# A minibinder at the tyrosine loop of a DUF4440 protein

A tyrosine sits beside a proline in a loop of the target, offering a binder both an aromatic face and a hydrogen-bonding hydroxyl. The target is a DUF4440 domain-containing protein from Sphingomonadales, and the binder is a helical miniprotein of 92 residues. All structures and statements about binding here come from computation, not from experiment.

Target sequence: MKSIAIPFALALGFAFQPASAQEWSPAQGEVWTQVSAAWEKHVDAGTWAEMLDPAGYGWNTNYPVPTSRSQMASRASVFGPEGKVLYYQLDPVKIAVNGDTAIAYYYANVVETNYKGERETMFERCADTMIKRGGSWRFLGWLCETKTSGDDD

Starting binder: MTAPEKIQEFLEELERLVRAQEGATRPRRAPMDELKNVARETEDLLNAARITRGNRRDLVELARELNDLIDRAAAAKKRLLALKEAAGEPDD

In silico complex, binder last:
């Protein structure tokens, strides 16, 4: 008398994914795409003003007060294309999305020349508050801790 | 960068702008006078910043005054360039 063993095949398919990018929702991906595009665009524009909502403020810790969109545009107008960005790298940490509001938390490493032509390396931790208007994400504000490393430090 | 260093940086850019535009502008123009006024006021702010103690309140006040000077310089520069364009003068 032959015993028939029924093979027990339990195929639990765990999609083993890299940590951050595959955990994102489509909305989180849209936010990060827009943050990344804004970083690229500001290099050519020499300012963040175009990406900031008219009601928004940016605040880097190397300056005592938040700066409005119009004040950023004023600085770009006077300084011009001084302080060229030579390199940057962004590392996303967290992206919170709730409807048309989001916060992107990330690191940035930046190399630029200052107004004297000297190279500076900056390390930034940023929290960007994003708002969706007309199907597009734009900055409502940010707070960035900015630390400069180099010969002048 | 310290507050005096940021103010000095702006003053140097403003002096560069004034020098470039003054050489290209023959008639006296109100926006050029305003740029020169901003340069003088920026020098006064720099002198004040060099003796400040650097407490938070003083730094906030210096930043607000610097922001106002930058706004005035930007507005004056914009008006000067528009006048030069209307007169057919070349861009700098």
């Amino acid at each position: 008398m032959k015993s028939i063993a029924i093979p027990f095949a339990l195929a639990l398919g765990f999609a083993f994914q890299p940590a951050s990018a595959q955990e994102w929702s489509p909305a989180q991906g849209e936010v990060w795409t827009q943050v990344s595009a804004a970083w690229e665009k500001h290099v050519d524009a020499g300012t963040w003003a175009e990406m900031l909502d008219p009601a928004g403020y940016g605040w880097n810790t190397n300056y005592p007060v938040p700066t409005s969109r119009s004040q950023m545009a004023s600085r770009a107008s006077v300084f011009g294309p001084e302080g060229k960005v030579l390199y940057y790298q962004l590392d996303p940490v967290k992206i919170a999305v709730n409807g048309d509001t989001a916060i992107a938390y990330y690191y940035a490493n930046v190399v630029e020349t200052n107004y004297k032509g000297e190279r500076e390396t900056m390390f930034e931790r940023c929290a960007d508050t994003m708002i969706k208007r007309g199907g597009s994400w734009r900055f409502l504000g940010w707070l960035c801790e900015t630390k400069t490393s180099g010969d002048d430090d | 960068m310290t507050a005096p260093e940021k103010i000095q940086e702006f003053l140097e850019e403003l002096e560069r702008l004034v020098r470039a535009q003054e050489g290209a502008t023959r008639p006296r123009r109100a926006p050029m006078d305003e740029l020169k006024n901003v340069a003088r006021e920026t020098e006064d702010l720099l002198n004040a910043a060099r003796i400040t103690r650097g407490n938070r309140r003083d730094l906030v006040e210096l930043a607000r005054e610097l922001n106002d000077l930058i706004d005035r310089a930007a507005a004056a520069k914009k008006r000067l360039l528009a006048l030069k364009e209307a007169a057919g003068e070349p861009d700098d």

The target's tyrosine is Tyr63, followed by Pro64 and Val65. The site also includes a helical stretch carrying Gln71, Ser74, Arg75, Ser77, Val78 and Phe79, and another loop carrying Tyr115. In the starting model, binder helix 3 runs from the Tyr63 loop along the target helix, while binder helix 1 meets Tyr63, Val78, Phe79 and Tyr115.

Every replacement is made in the binder. Each trial is compared with the parent sequence, meaning the best design up to that point.

## The edges of the site

Trial 1 combines E12Y/A74M, and predicted affinity is far lower. In the parent, binder Glu12 on helix 1 only grazes target Tyr115, and binder Ala74 on helix 3 rests against target Ser74. With both side chains enlarged, the binder has no reliable placement. Crowding is a plausible cause, but this trial cannot separate the two replacements, and neither is kept.

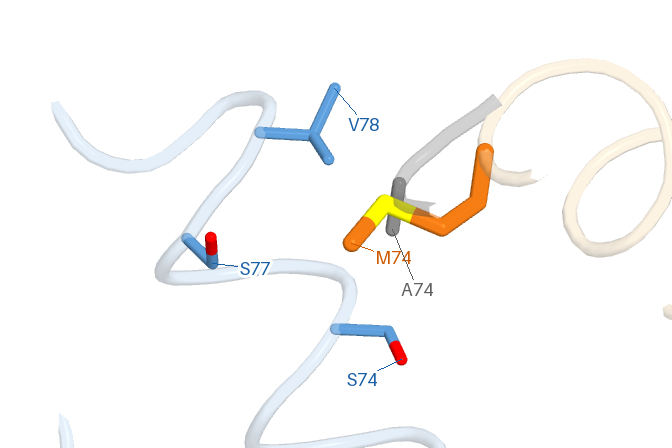
A74M near target Ser74, Ser77 and Val78, with the old side chain in gray, the new one in orange and target residues in blue. The close-ups each come from a single predicted structure, whose polar contacts are dashed; the description keeps to bonds found in a majority of the models.

Trial 2, K6H/R16S, leaves predicted affinity about the same. Binder Lys6 lies against target Tyr63, and histidine keeps that contact while also touching Asn62 and hydrogen bonding to its backbone. Binder Arg16 only brushes target Glu82, and serine makes no lasting contact. Binder Glu12 and Glu13 also settle against target Tyr115, Glu12 with a hydrogen bond. The added contacts bring no net gain, so the parent stays.

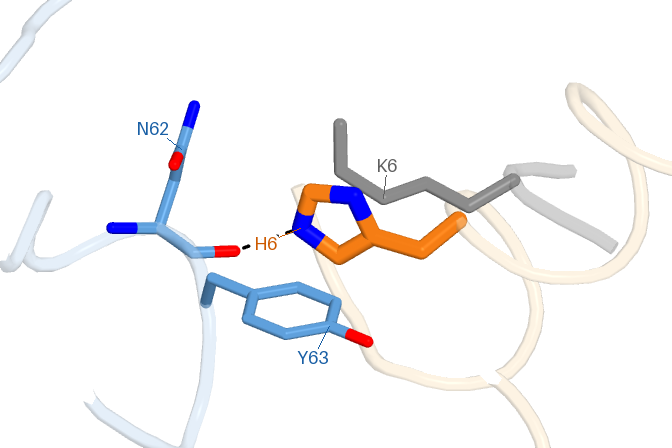
K6H beside target Asn62 and Tyr63.

## Helix 3 along the loop and the target helix

In trial 3, L66F gives a poorer predicted binder. Binder Leu66 hardly reaches target Tyr63, and the larger ring does no better. Binder Glu13 gains contact with target Val78, but binder Asn67 stops packing against Tyr63. The phenylalanine may disturb its neighbour without adding useful surface, and leucine is retained.

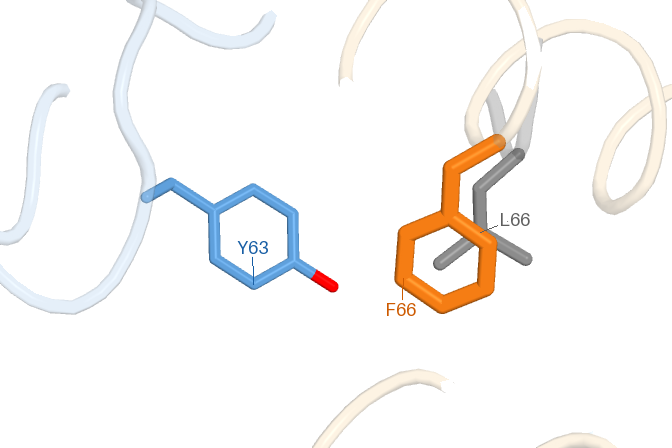
L66F near target Tyr63.

Trial 4 makes A63V, which is predicted to bind much more weakly. Binder Ala63 nestles against target Tyr63, Pro64 and Val65, and its backbone forms a hydrogen bond to the tyrosine. With valine, the model finds no dependable arrangement of the complex. A backbone hydrogen bond requires a close approach, and the two extra methyl groups probably hold the helix too far from the loop.

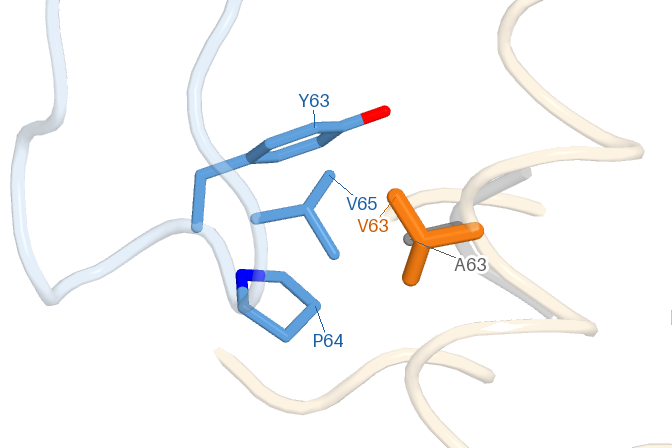
A63V at target Tyr63, Pro64 and Val65.

With V60T in trial 5, predicted affinity decreases sharply. Binder Val60 makes a hydrophobic contact with target Val65, whereas the threonine variant cannot be placed with confidence. The two side chains have nearly the same shape, with a hydroxyl standing in for a methyl. This suggests that the position needs to be nonpolar, since a hydroxyl pressed against valine gives up water without finding a partner.

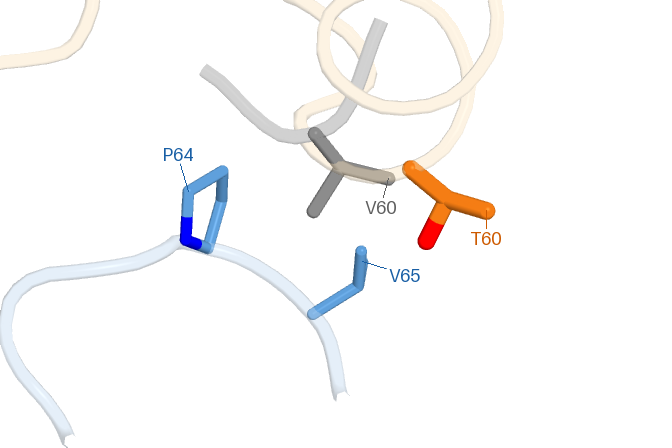
V60T beside target Pro64 and Val65.

Trial 6 introduces I70E, and it is expected to hurt badly. Binder Ile70 lies across target Ser74 and Arg75, and the glutamate variant has no well-defined binding mode. A nearby arginine might seem to invite an acid, but arginine also has a hydrocarbon stem that can serve as a packing surface. The isoleucine's fit against that surface may be what is lost.

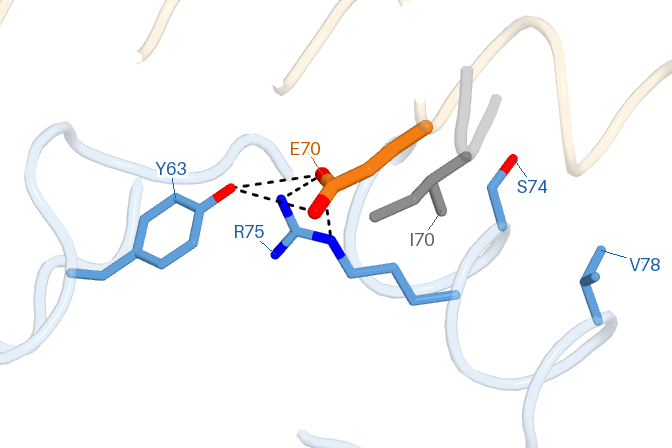
I70E among target Tyr63, Ser74, Arg75 and Val78.

## Hydrophobic contacts at either end

Trial 7, F10I, lowers predicted affinity. Binder Phe10 on helix 1 covers both Val78 and Phe79 of the target, while isoleucine reaches only Phe79. Binder Leu14 moves against Phe79, and binder Glu12 packs and hydrogen bonds with target Tyr115, but these gains do not compensate. In this pose the broad ring appears to cover the hydrophobic patch better.

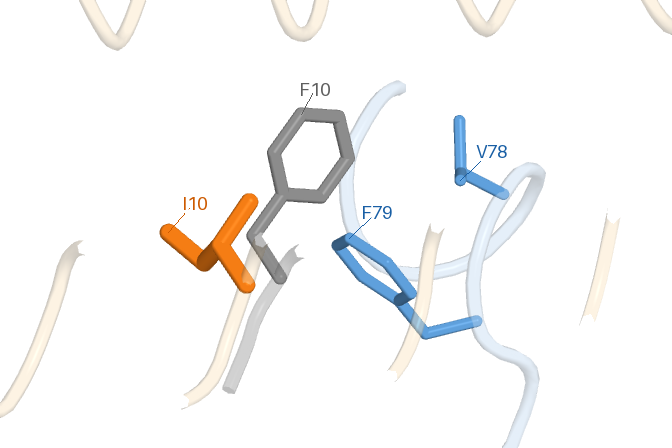
F10I facing target Val78 and Phe79.

For L59W in trial 8, predicted affinity is essentially unchanged. Binder Leu59 touches target Pro64, and tryptophan extends that contact to Tyr63. Meanwhile binder Ala63 loses its contact with target Val65. There seems to be room for a large ring here, with one contact traded for another. The parent keeps leucine.

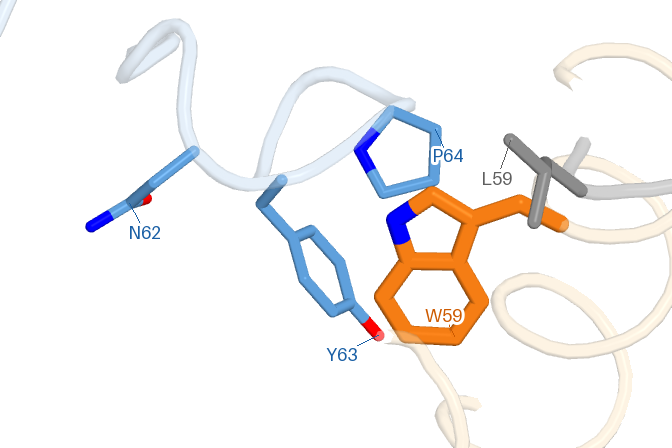
L59W beside target Asn62, Tyr63 and Pro64.

Trial 9 tests A74M alone, and the variant is a much poorer predicted binder. The contact between binder Ala74 and target Ser74 gives way to an uncertain placement of the whole binder. Methionine is therefore enough to produce a loss like that in trial 1, and the effect of E12Y remains unknown. The helices probably pass too closely here for a long side chain.

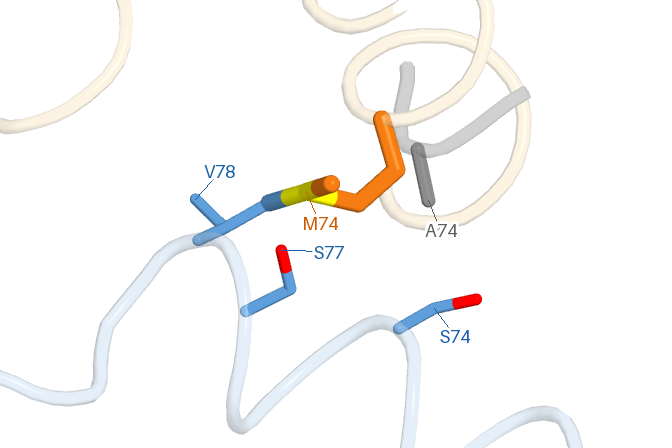
A74M near target Ser74, Ser77 and Val78.

## Tyr115 and the middle of the interface

In trial 10, E12V raises predicted affinity. Where binder Glu12 only skims target Tyr115, valine packs against it, and binder Gln8 joins the contact. A compact nonpolar group may suit the aromatic ring better than a flexible, charged one. E12V is carried forward in the new parent sequence.

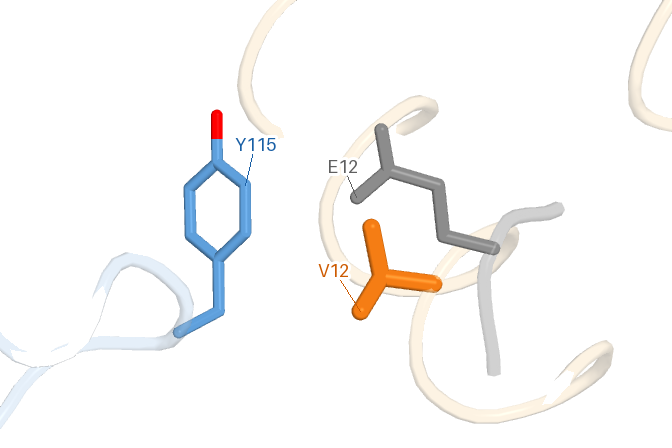
E12V next to target Tyr115.

Trial 11 makes I70M, and predicted affinity is much lower. Binder Ile70 rests on target Ser74 and Arg75, but methionine leaves the complex poorly defined. Since methionine is also hydrophobic, the charge of glutamate is unlikely to be the whole story at this position. Both replacements lack the compact, branched shape of isoleucine, which is a likelier common explanation.

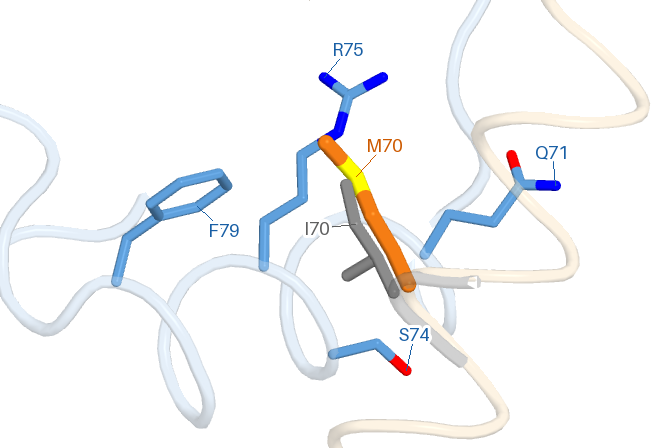
I70M among target Gln71, Ser74, Arg75 and Phe79.

The pair E43M/N67D in trial 12 is predicted to bind far more weakly. Binder Glu43 on helix 2 has no persistent target contact in the parent. Binder Asn67 hydrogen bonds to target Tyr63 and packs against Tyr63 and Gln71. The variant yields no trustworthy pose. Aspartate removes the amide's hydrogen-bond donor and puts a charge within the interface, which makes it a reasonable suspect, although E43M may contribute.

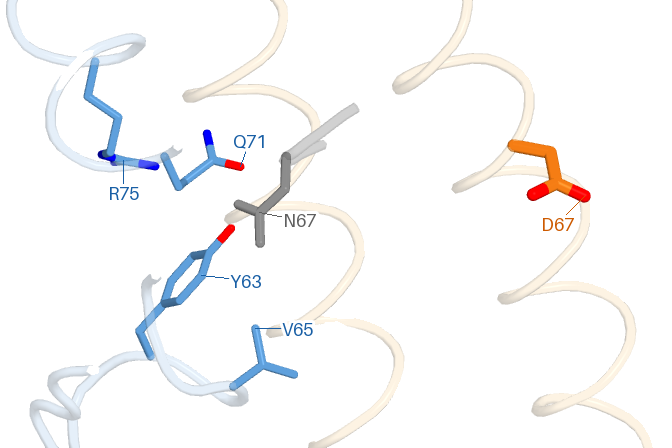
N67D near target Tyr63, Val65, Gln71 and Arg75, with the variant laid onto the earlier design's pose.

Trial 13 pairs N67D/I70L, and again predicted affinity falls steeply. In the parent, these neighbours on helix 3 span the target from Tyr63 and Gln71 to Ser74 and Arg75. With both replaced, the binder's position is unresolved. Leucine has the same atoms as isoleucine but branches farther from the backbone, so it may fit differently. Either replacement could be responsible, and both are dropped.

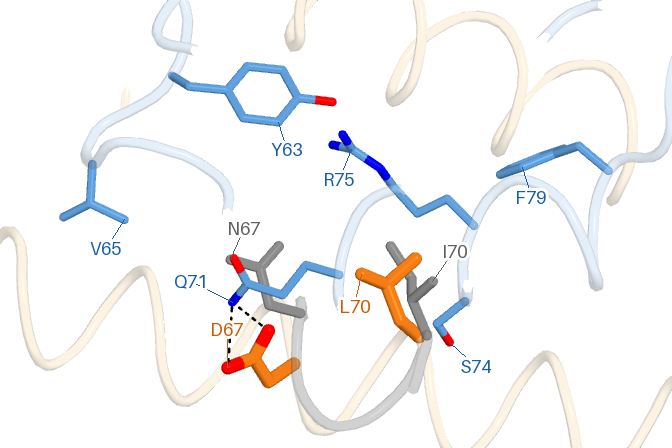
N67D/I70L among target Tyr63, Val65, Gln71, Ser74, Arg75 and Phe79.

## Positions on helix 2

Trial 14 introduces T42I/N47K, and predicted affinity increases greatly. Neither binder Thr42 nor Asn47 has a stable target contact in the parent. Afterwards Lys47 touches target Asn62, while Ile42 still makes no steady contact.

The larger change is a shift in pose. On binder helix 1, Gln8 and Glu9 leave target Tyr115, and Phe10 leaves Phe79. Helix 2 moves in, with Lys36 against target Val78 and Phe79, and Ala39 against Phe79. The contacts at the replaced positions do not explain so large a gain. Isoleucine might alter packing within the binder so that helix 2 is presented to the target, but this trial alone cannot assign the credit. Both replacements enter the parent sequence.

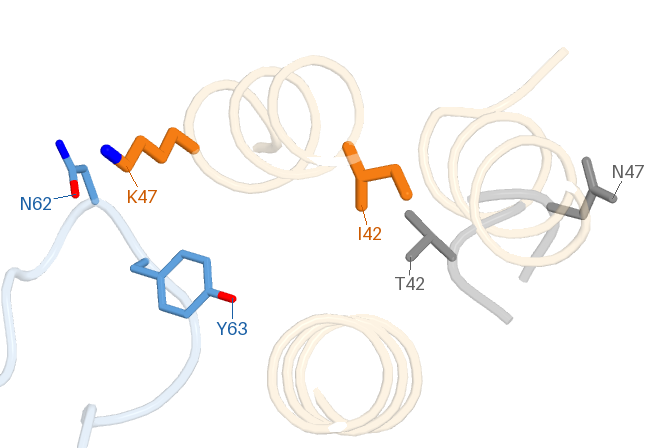
T42I/N47K with target Asn62 and Tyr63, the old binder laid onto the new pose.

In trial 15, R40L/I70L is expected to hurt severely. In the shifted pose, binder Arg40 lies against target Phe79 and Tyr115, and binder Ile70 reaches Phe79 as well as Ser74 and Arg75. The double variant has no convincing docked position. Leucine lacks arginine's reach and its flat, charged end, both well suited to aromatic rings, and it also changes the shape at position 70. The two effects cannot be separated.

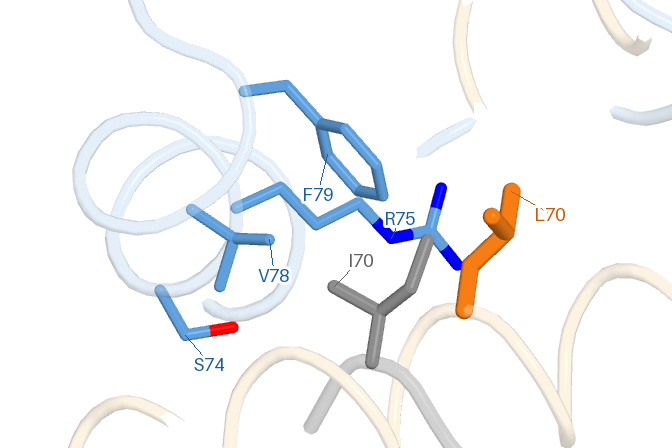
I70L among target Ser74, Arg75, Val78 and Phe79.

Trial 16 is the reversion K47N, and predicted affinity stays about level. Asparagine touches target Asn62 just as lysine does. Binder Ala63 regains its backbone hydrogen bond to target Tyr63, and binder Asn67 packs against that ring again. Because lysine proves dispensable, the gain in trial 14 appears to come mainly from T42I, acting indirectly. The parent, with Lys47, is retained.

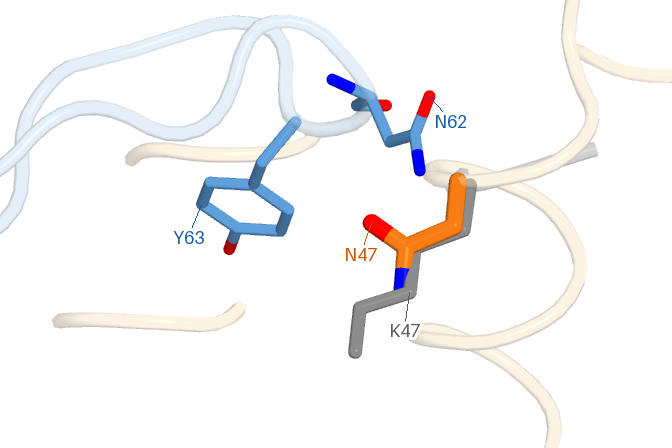
K47N beside target Asn62 and Tyr63.

## The whole interface

The best design is that of trial 14, carrying E12V/T42I/N47K. Its predicted affinity is far higher than that of the starting binder, and its interface is modelled with confidence.

Final binder: MTAPEKIQEFLVELERLVRAQEGATRPRRAPMDELKNVAREIEDLLKAARITRGNRRDLVELARELNDLIDRAAAAKKRLLALKEAAGEPDD

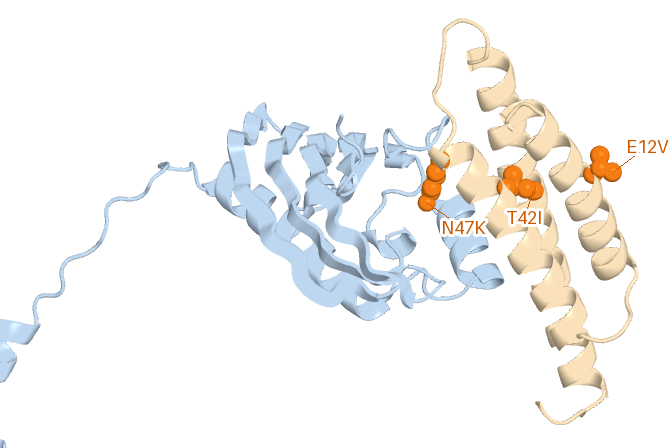
The final complex, with the target in pale blue, the binder in pale orange and side chains that differ from the start as orange spheres.

The predictions favor a closely fitted helix 3. At the target's Tyr63 loop, that means a small binder residue at 63, a nonpolar valine at 60, and leucine or tryptophan at 59. Binder Asn67 supplies a neutral hydrogen-bonding partner for Tyr63. Along the target helix, isoleucine is preferred at binder position 70 and alanine at 74, while binder Asp71 hydrogen bonds to target Ser74 and binder Lys77 to the backbone of target Ser77.

The favored pose uses helix 2 for the rest of the site. Binder Lys36, Ala39 and Arg40 cover the patch formed by target Val78, Phe79 and Tyr115. Binder Glu43 forms a salt bridge with target Arg75, Asp44 hydrogen bonds to Tyr115, and Leu46 and the loop residue Ile51 pack against Pro64. Isoleucine at 42 seems to support this arrangement, and position 47 accepts lysine or asparagine. Val12 is favored in the earlier pose, but helix 1 is not part of the final interface.

The predictions argue against more bulk at binder positions 63, 66 and 74, a hydroxyl at 60, and glutamate or methionine at 70. N67D, I70L, R40L and E43M also call for caution, though each is tested only in combination.